Designing an antibody Fv against a HicB family antitoxin

The target is a type II toxin-antitoxin system HicB family antitoxin from an Actinomycetes bacterium: MKEVFTAQALRDGKWWVVSIEGTGKTQGKTLREAKEMAVDMISLFHELDATDFEVELIPVLPIKLDKEVKAARAAIVDLELRQIRVAKKSRKAAQDLVQAAGLTGKDAAEVLGISAQRVSQLLRADG

The starting Fv, numbered sequentially along each chain: VH: QVQLVESGGGLVQPGGSLRLSCAASGLTFRGYASNWVRQAPGKGLEWVSVIAYKDRTYYADSVKGRFTISRHNSKNTLYLEMNSLRPEDTAVYYCARRDSGATPGFDVWGQGTTVTVSS VL: DIQLTQSPSSLSASVGDRVTITCQASQDRFIDVNWYQQKPGKAPKLLIYDTSKLHTGVPSRFSASGSGTDFTFTISSLQPEDIATYYCQHQNFSSPLEWTFGGGTKVEIK

Here is the predicted structure of the unmutated complex.
């Protein structure tokens, strides 16, 4: 099981600053660079191969911006869940229209308000 | 008891070469970041080089390309190979490191070995 | 790279005096600073790490603080055995890696 180092990344001017208690401080101009530097620092001071651990950086943001970002991320997740639910409902409806009601795929598409190509995909993707 | 002992210093002409050694007892160089730090006569401390896990090496700009840090884990010895020596390389050379690897700073030092680069 | 400038370069004080040494970084790279004591003819000894943390076995009269570019080292009551040169150092992990020491502060007894 890989060891995970979790560290906060603080924005200060053009830099992201990463402090890891008992290890040291490093920085990067991007979160990606700061993470790469943190991996190198941990590897050097903890005597670990870079492939034997993970680093999770947690960006620290001003409270108003942090709330905005969290709300946006929640909305993105909600959209993904809604897309899954729509696909499930659309498959069930397409199956019922074609199999139970006997409509053609073209007519089922018209009723559902989607393309005939999409109806064909929904009917093929069993399982 | 942890000890570091440097050796290999001496008098050498400009352009010459020397190899310094640092023998450890009570601790191992394998897997631990280990450093060379030097001090010119009457001057301050200058970090020179570090060797770390998987023999990754880093050098101060003043010595890059001329000095090579290495270690031999079975002999528990740290080395500094110095080439193209200059008068400004004249210094006492210390090996130094963290004792346990967790505390920043060098809390284990050798006694130093003197290198003099002079015509 | 980050250069460290110590002030003063030397000082003289009486036993019992409060001694303060400053270390200034050439730029704010969010560093922590270590402090070393070096007596003549001896290797340096680590006193303080991570800007303010006292190393094991170091007397409590030694202390330090700072942030940004300004760091301070203090001996609350100078003792005869504190005659030495003191160095600040940073070990910020950067690319390229360069760890630097300050120029040193020589402390003498009047």
């Amino acid at each position: 099981m890989k060891e995970v180092f979790t560290a906060q990344a603080l924005r200060d001017g053009k830099w992201w600053v990463v402090s890891i208690e008992g290890t040291g401080k490093t920085q990067g101009k991007t979160l990606r660079e700061a993470k790469e530097m943190a991996v190198d620092m941990i590897s050097l001071f903890h005597e670990l191969d870079a492939t034997d651990f993970e680093v999770e950086l947690i960006p620290v943001l001003p409270i108003k911006l942090d709330k905005e970002v969290k709300a946006a991320r929640a909305a993105i997740v909600d959209l993904e869940l809604r897309q899954i639910r729509v696909a499930k409902k659309s498959r069930k409806a397409a199956q019922d229209l074609v199999q139970a009601a006997g409509l053609t795929g073209k007519d089922a598409a018209e009723v559902l308000g989607i393309s005939a190509q999409r109806v064909s995909q929904l009917l093929r993707a069993d399982g | 008891q942890v000890q570091l002992v440097e050796s290999g210093g001496g008098l050498v002409q400009p352009g010459g070469s020397l190899r310094l050694s640092c023998a450890a007892s009570g601790l191992t160089f394998r897997g631990y970041a280990s450093n060379w730090v030097r001090q010119a006569p009457g001057k301050g401390l200058e970090w020179v080089s570090v060797i770390a896990y998987k023999d990754r090496t880093y050098y101060a700009d003043s010595v890059k390309g001329r000095f090579t840090i290495s270690r031999h884990n079975s002999k528990n010895t740290l080395y500094l190979e110095m080439n193209s020596l200059r008068p400004e390389d004249t210094a006492v050379y210390y090996c130094a490191r963290r004792d346990s690897g967790a505390t920043p700073g060098f809390d284990v030092w050798g006694q130093g070995t003197t290198v003099t680069v002079s015509s | 790279d980050i250069q460290l400038t110590q002030s003063p370069s030397s000082l003289s004080a009486s036993v019992g005096d409060r001694v303060t040494i400053t270390c200034q970084a050439s730029q704010d790279r969010f560093i922590d600073v270590n402090w070393y004591q070096q007596k003549p003819g001896k290797a340096p000894k680590l006193l303080i790490y991570d800007t303010s943390k006292l190393h094991t076995g170091v007397p409590s009269r030694f202390s330090a603080s700072g942030s940004g570019t300004d760091f301070t080292f203090t001996i609350s009551s100078l003792q005869p055995e504190d005659i030495a040169t003191y160095y600040c150092q940073h070990q910020n992990f950067s690319s390229p890696l360069e760890w630097t020491f300050g120029g040193g502060t020589k402390v003498e007894i009047k």

Nothing here is tested at the bench; every structure and every change in binding is a prediction.

What happens when VL Phe93 goes to Val and VL Trp99 to Ile? Binding is predicted to weaken. In the parent sequence, Phe93 rests against target Met37, Asp40, Met41 and Leu44, and Trp99 against target Phe45. The variant has no reliable pose, but smaller side chains may leave this largely hydrophobic surface underfilled.

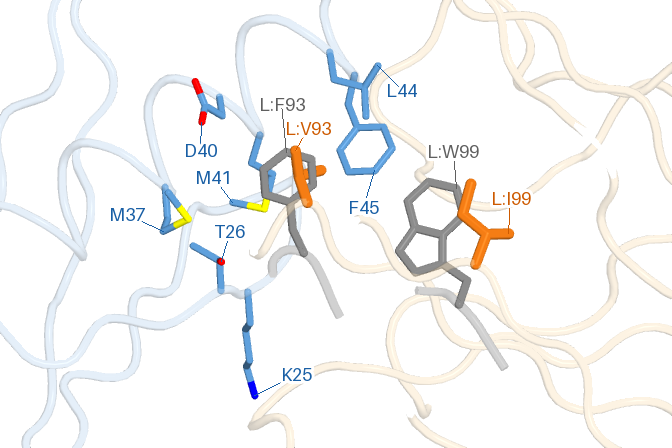
VL Phe93 to Val and Trp99 to Ile near target Met41, Leu44 and Phe45, with old side chains gray, new ones orange and the target blue. In every panel, a dashed line is a polar contact in that particular model; the text goes by what most predictions agree on, which may be fewer bonds.

How do VH Gly31 to Ala and VL Ser94 to Arg fare? They rank about level with the parent sequence, which stays. Position 31 only grazes target Glu47 either way, and Arg94 brushes target Gln27 as serine does. A few contacts elsewhere disappear at little apparent cost.

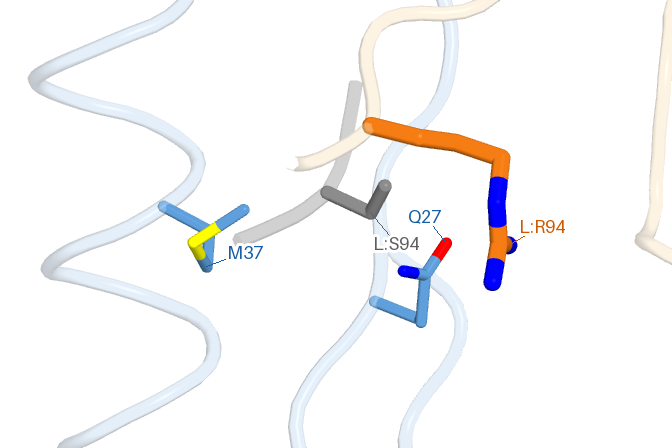
VL Ser94 to Arg beside target Gln27 and Met37.

What about VH Arg56 to Asn, VH Arg98 to Met, VL Asn92 to Trp and VL Phe93 to Leu? This set ranks worse and cannot be placed with confidence. Methionine cannot reproduce Arg98's hydrogen bond to the target Thr23 backbone, and bulky tryptophan may disrupt Asn92's bond to target Gln27. No single swap can be blamed.

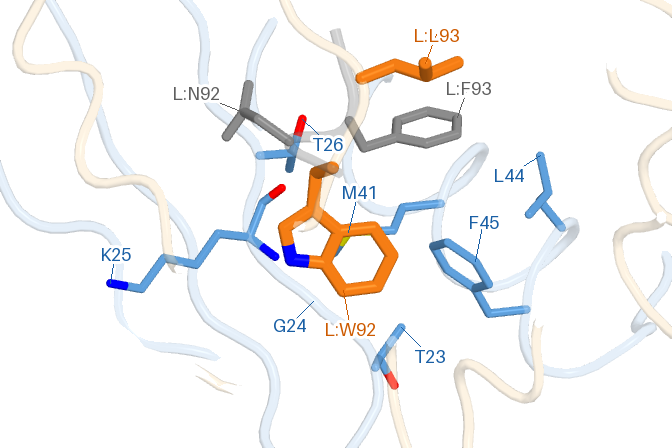
VL Phe93 to Leu and Asn92 to Trp, overlaid on the earlier pose near target Lys25 and Thr26.

What comes of VH Gly101 to Asp, VL Lys53 to Glu and VL Ser95 to Asp? Weaker binding is predicted, with an uncertain pose. Positions 101 and 95 have little contact to lose, but Lys53 forms a salt bridge with target Glu21, which glutamate would probably repel.

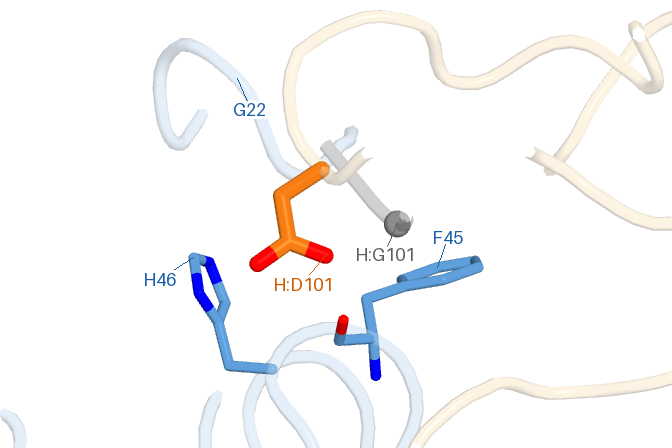
VH Gly101 to Asp, overlaid on the earlier pose near target Gly22, Phe45 and His46.

How does the design respond to VH Ala52 to Ile and VH Tyr53 to Leu? It ranks worse, and no dependable pose emerges. Ala52 sits against target Leu44, where isoleucine may be too large. Leucine may also cover target Glu47, Leu48 and Asp49 less well than tyrosine's ring.

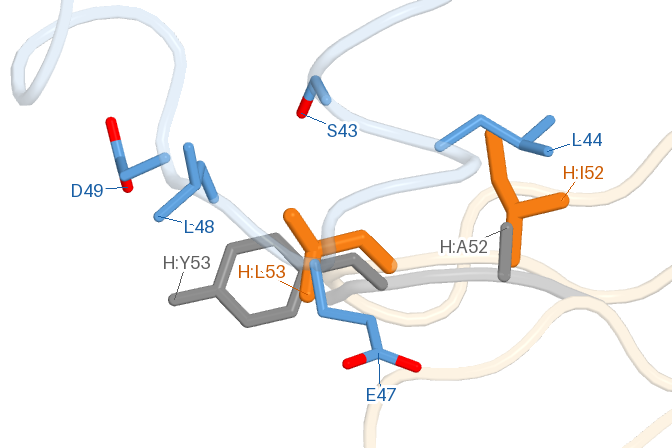
VH Ala52 to Ile and Tyr53 to Leu, overlaid on the earlier pose near target Leu44 and Glu47.

What do VH Arg56 to Leu and VL Ser95 to Phe do? The pair is predicted to weaken binding. Arg56 only skims target Asp40 and Ser43, and Ser95 skims target Met37. With the variant's placement unsettled, these light contacts do not explain the drop.

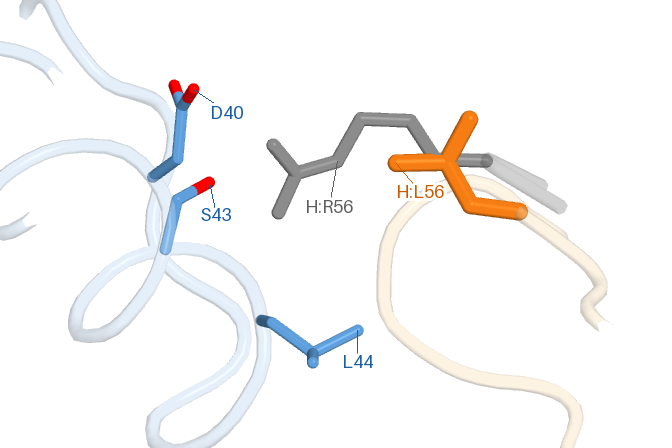
VH Arg56 to Leu beside target Asp40, Ser43 and Leu44.

Where do VH Tyr32 to Trp, VH Tyr58 to Val, VH Arg98 to Tyr and VL Asp32 to Arg leave the design? It ranks worse, without a trustworthy pose. Asp32 pairs with target Lys25, so arginine there would bring like charges together. Arg98's backbone bond and Tyr58's contact with target Leu44 may also suffer.

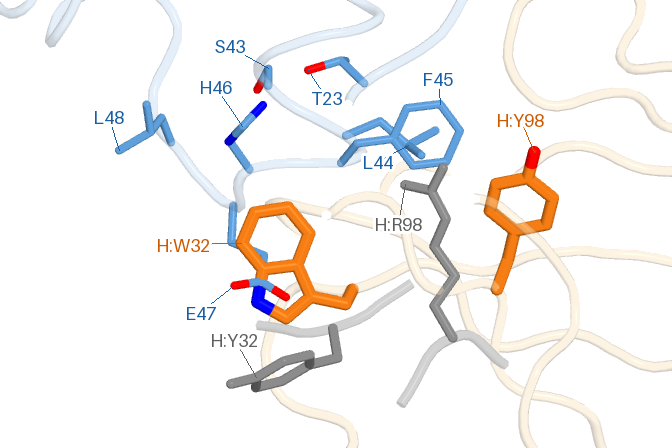
VH Arg98 to Tyr and Tyr32 to Trp, overlaid on the earlier pose near target Thr23, Phe45 and Glu47.

What follows from VL Asn92 to Ser and VL Trp99 to Tyr? Predicted binding weakens, and the pose is unclear. Both swaps keep the general chemistry but shorten the reach, perhaps leaving serine short of target Gln27 and tyrosine short of target Phe45.

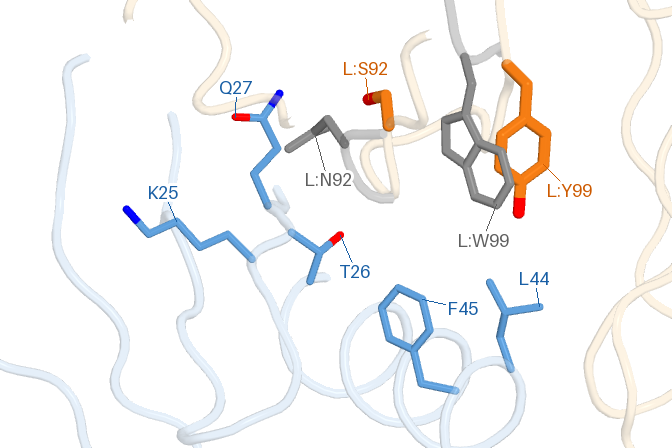
VL Asn92 to Ser and Trp99 to Tyr near target Gln27 and Phe45.

How about VH Gly101 to Lys, VH Ala102 to Tyr and VL Phe30 to Leu? Together they are predicted to strengthen binding, and they enter the parent sequence. Tyr102 leans on target His46, which alanine does not reach, and Lys101 lightly touches the same region. Leu30 keeps target Val17, trades Trp15 for Leu10 and adds a backbone hydrogen bond to Asp12. Either chain could supply the gain.

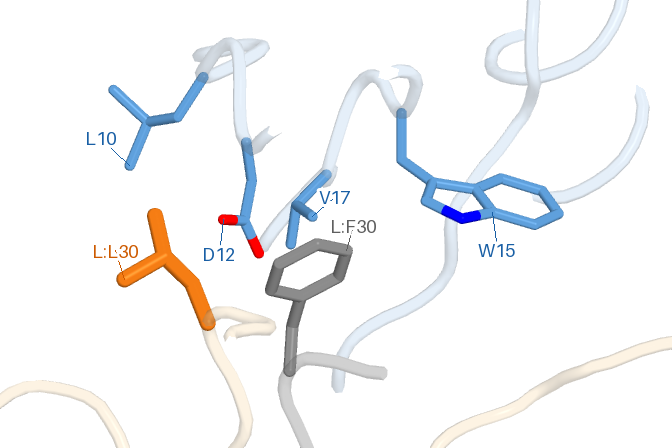
VL Phe30 to Leu among target Leu10, Asp12, Trp15 and Val17.

What if VL Leu30 goes to Ile and VL Asp50 to Asn? The variant ranks far worse and has no convincing pose. Asp50 hardly meets target Gly22, whereas Leu30 nestles against target Leu10 and Val17. Isoleucine branches closer to the backbone and might spoil that fit, though neither swap is tested alone.

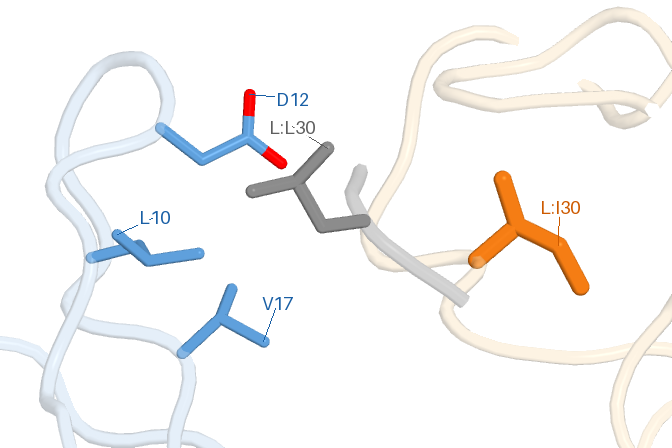
VL Leu30 to Ile, overlaid on the earlier pose near target Leu10, Asp12 and Val17.

What is the effect of VH Tyr53 to Ile, VH Lys101 to Asp, VL Ile31 to Val and VL Ser95 to Thr? Much weaker binding is predicted, with the placement in doubt. Tyr53's ring no longer covers target Glu47 and Leu48, and Asp101 could put a negative charge near Glu47. Ser95's contact with target Met37 and Ile31's slight touch on target Lys25 may change too.

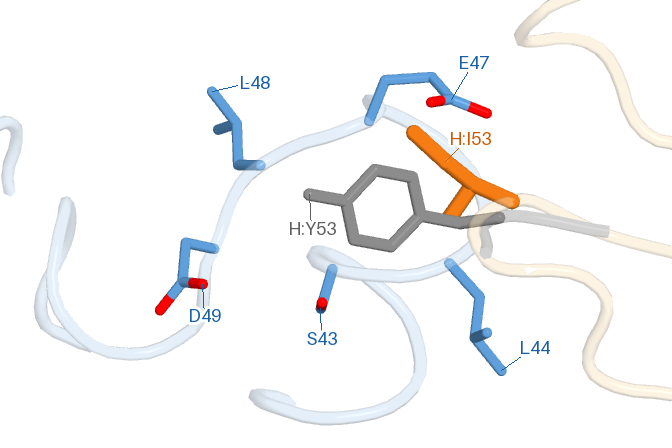
VH Tyr53 to Ile, overlaid on the earlier pose near target Glu47, Leu48 and Asp49.

How do VH Pro104 to Lys and VL Asp50 to Gly compare? They rank far worse, with no firm pose. Pro104 lies against target Gly22, and Asp50 just reaches it. Losing a proline and gaining a glycine could loosen the binder's loops.

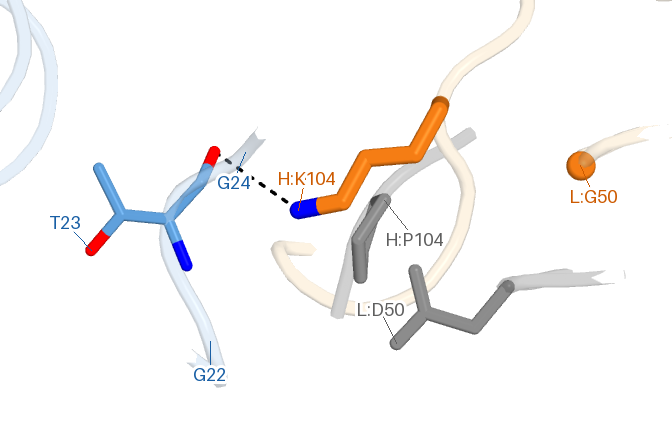
VH Pro104 to Lys and VL Asp50 to Gly near target Gly22, Thr23 and Gly24.

What results from VH Thr103 to Val and VL Phe93 to Leu? This pair ranks far better and joins the parent sequence. Position 103 still only grazes target Gly22. Leu93 leaves phenylalanine's site by target Met41 and Leu44 for Val17, Lys25 and Gln27, pairing backbones with Gln27 instead of Lys25. VL Arg29 gains a salt bridge to target Asp12 and a hydrogen bond to Gln27, while VL Asn92 loses its own bond to Gln27. The loop seems to reseat along the target strand. Leu93 also appears in the third round's weaker set, so its value probably depends on its companions.

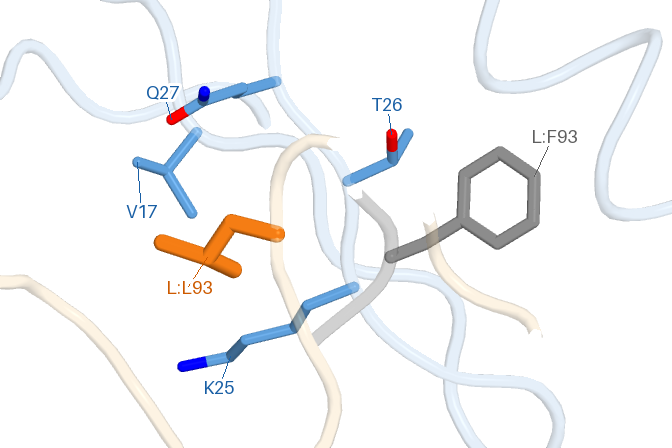
VL Phe93 to Leu near target Val17, Lys25 and Gln27, with the old binder overlaid on the new pose.

What do VH Arg30 to Ser, VH Gly31 to Lys, VH Ala33 to Pro and VL Glu98 to Val bring? Predicted binding strengthens, and all are carried forward. Pro33 meets target Phe45 as alanine does, Ser30 and Lys31 make only glancing contact, and position 98 has no steady partner. VH Arg71, in the framework, gains a salt bridge with target Glu47, so the benefit may be indirect.

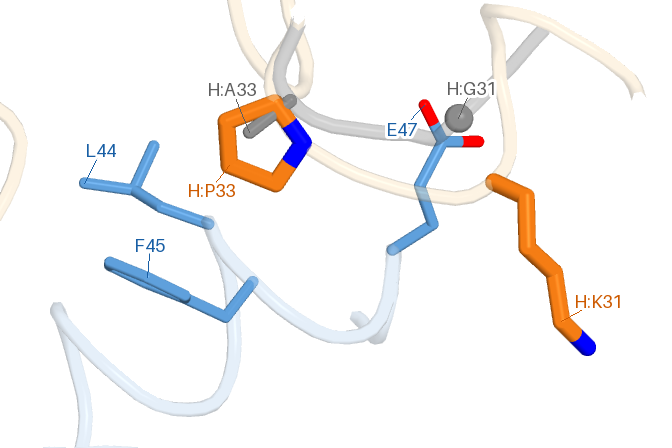
VH Gly31 to Lys and Ala33 to Pro near target Phe45 and Glu47, with the old binder overlaid on the new pose.

What happens with VH Ser30 to Lys, VH Tyr53 to Arg, VH Val103 to Tyr and VL Leu30 to Arg? The design ranks far worse. Arg53 forms a salt bridge with target Asp49, but VH Lys54 loses its own, and VH Ala52 leaves target Leu44. VL Arg30 puts a charge against hydrophobic target Leu10 and Val17, which may be costly. VH Lys30 and Tyr103 contribute little contact.

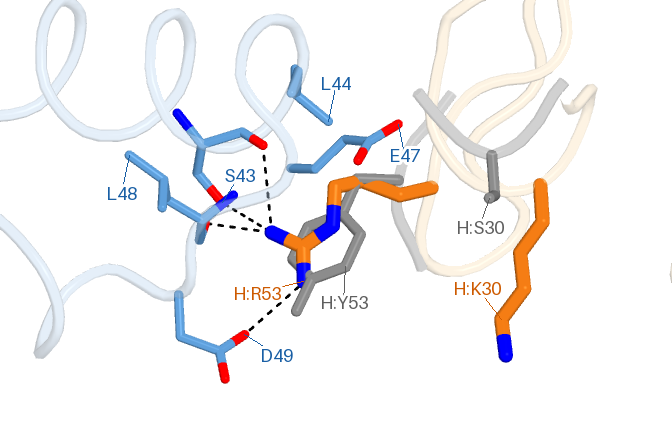
VH Tyr53 to Arg and Ser30 to Lys, shown with target Ser43, Glu47 and Asp49.

How do VH Phe29 to Ile and VH Tyr58 to Ser turn out? Predicted binding is essentially unchanged, and the parent sequence stands. Neither position now touches the target steadily. VH Arg98 gains contact with target Phe45 while Arg71 loses its salt bridge, changes that may offset each other.

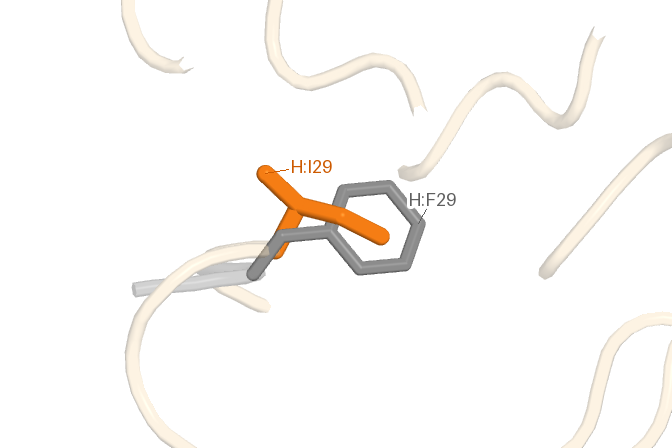
VH Phe29 to Ile, with no target residue close enough to draw.

What about VH Ser30 to Tyr, VH Pro33 to Val, VH Val103 to Leu and VL Ile31 to Glu? They rank worse. Tyr30 hydrogen-bonds to target His46, and the backbone of VH residues 31 to 33 bonds to target Glu47. However, position 33 leaves target Phe45, the Arg71 salt bridge breaks, and VL Leu30 loses its bond to target Asp12. Leu103 and Glu31 remain marginal. The losses apparently outweigh the new bonds.

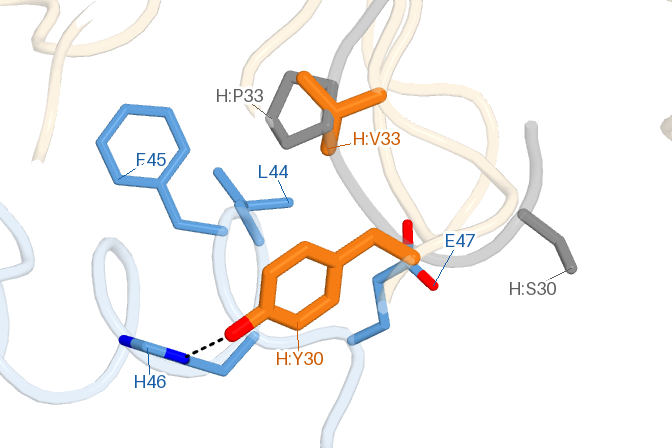
VH Ser30 to Tyr and Pro33 to Val near target Phe45, His46 and Glu47, with the old binder overlaid on the new pose.

The best design combines the ninth, thirteenth and fourteenth rounds, ranks far better than the start and has a confidently predicted interface: VH: QVQLVESGGGLVQPGGSLRLSCAASGLTFSKYPSNWVRQAPGKGLEWVSVIAYKDRTYYADSVKGRFTISRHNSKNTLYLEMNSLRPEDTAVYYCARRDSKYVPGFDVWGQGTTVTVSS VL: DIQLTQSPSSLSASVGDRVTITCQASQDRLIDVNWYQQKPGKAPKLLIYDTSKLHTGVPSRFSASGSGTDFTFTISSLQPEDIATYYCQHQNLSSPLVWTFGGGTKVEIK

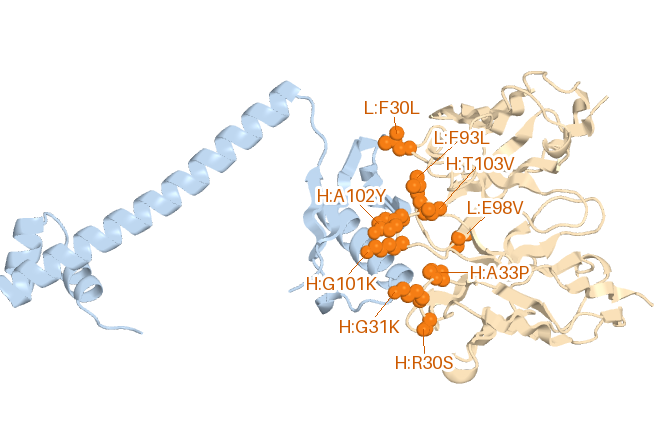
The final complex, with the target pale blue, the binder pale orange and changed side chains as orange spheres.

Against this target, the predictions favor leucines at VL 30 and 93, lying on the strands around target Val17 and making backbone hydrogen bonds. Target Leu44 and Phe45 suit compact nonpolar partners in VH Ala52, VH Pro33 and VL Leu97, with VH Tyr53's ring alongside. VH Arg98 and Pro104 hold the target's Gly22 and Thr23 region.

They also favor complementary charges: VH Lys54, Arg56 and Arg71 face target Asp49, Asp40 and Glu47, while VL Arg29, Lys53 and Asp32 face target Asp12, Glu21 and Lys25. Avoid reversing those charges, replacing VH Tyr53 or Pro104, shrinking VL Trp99, or adding polar contacts at the expense of existing packing. Because the swaps come in groups, each single-position preference remains an inference.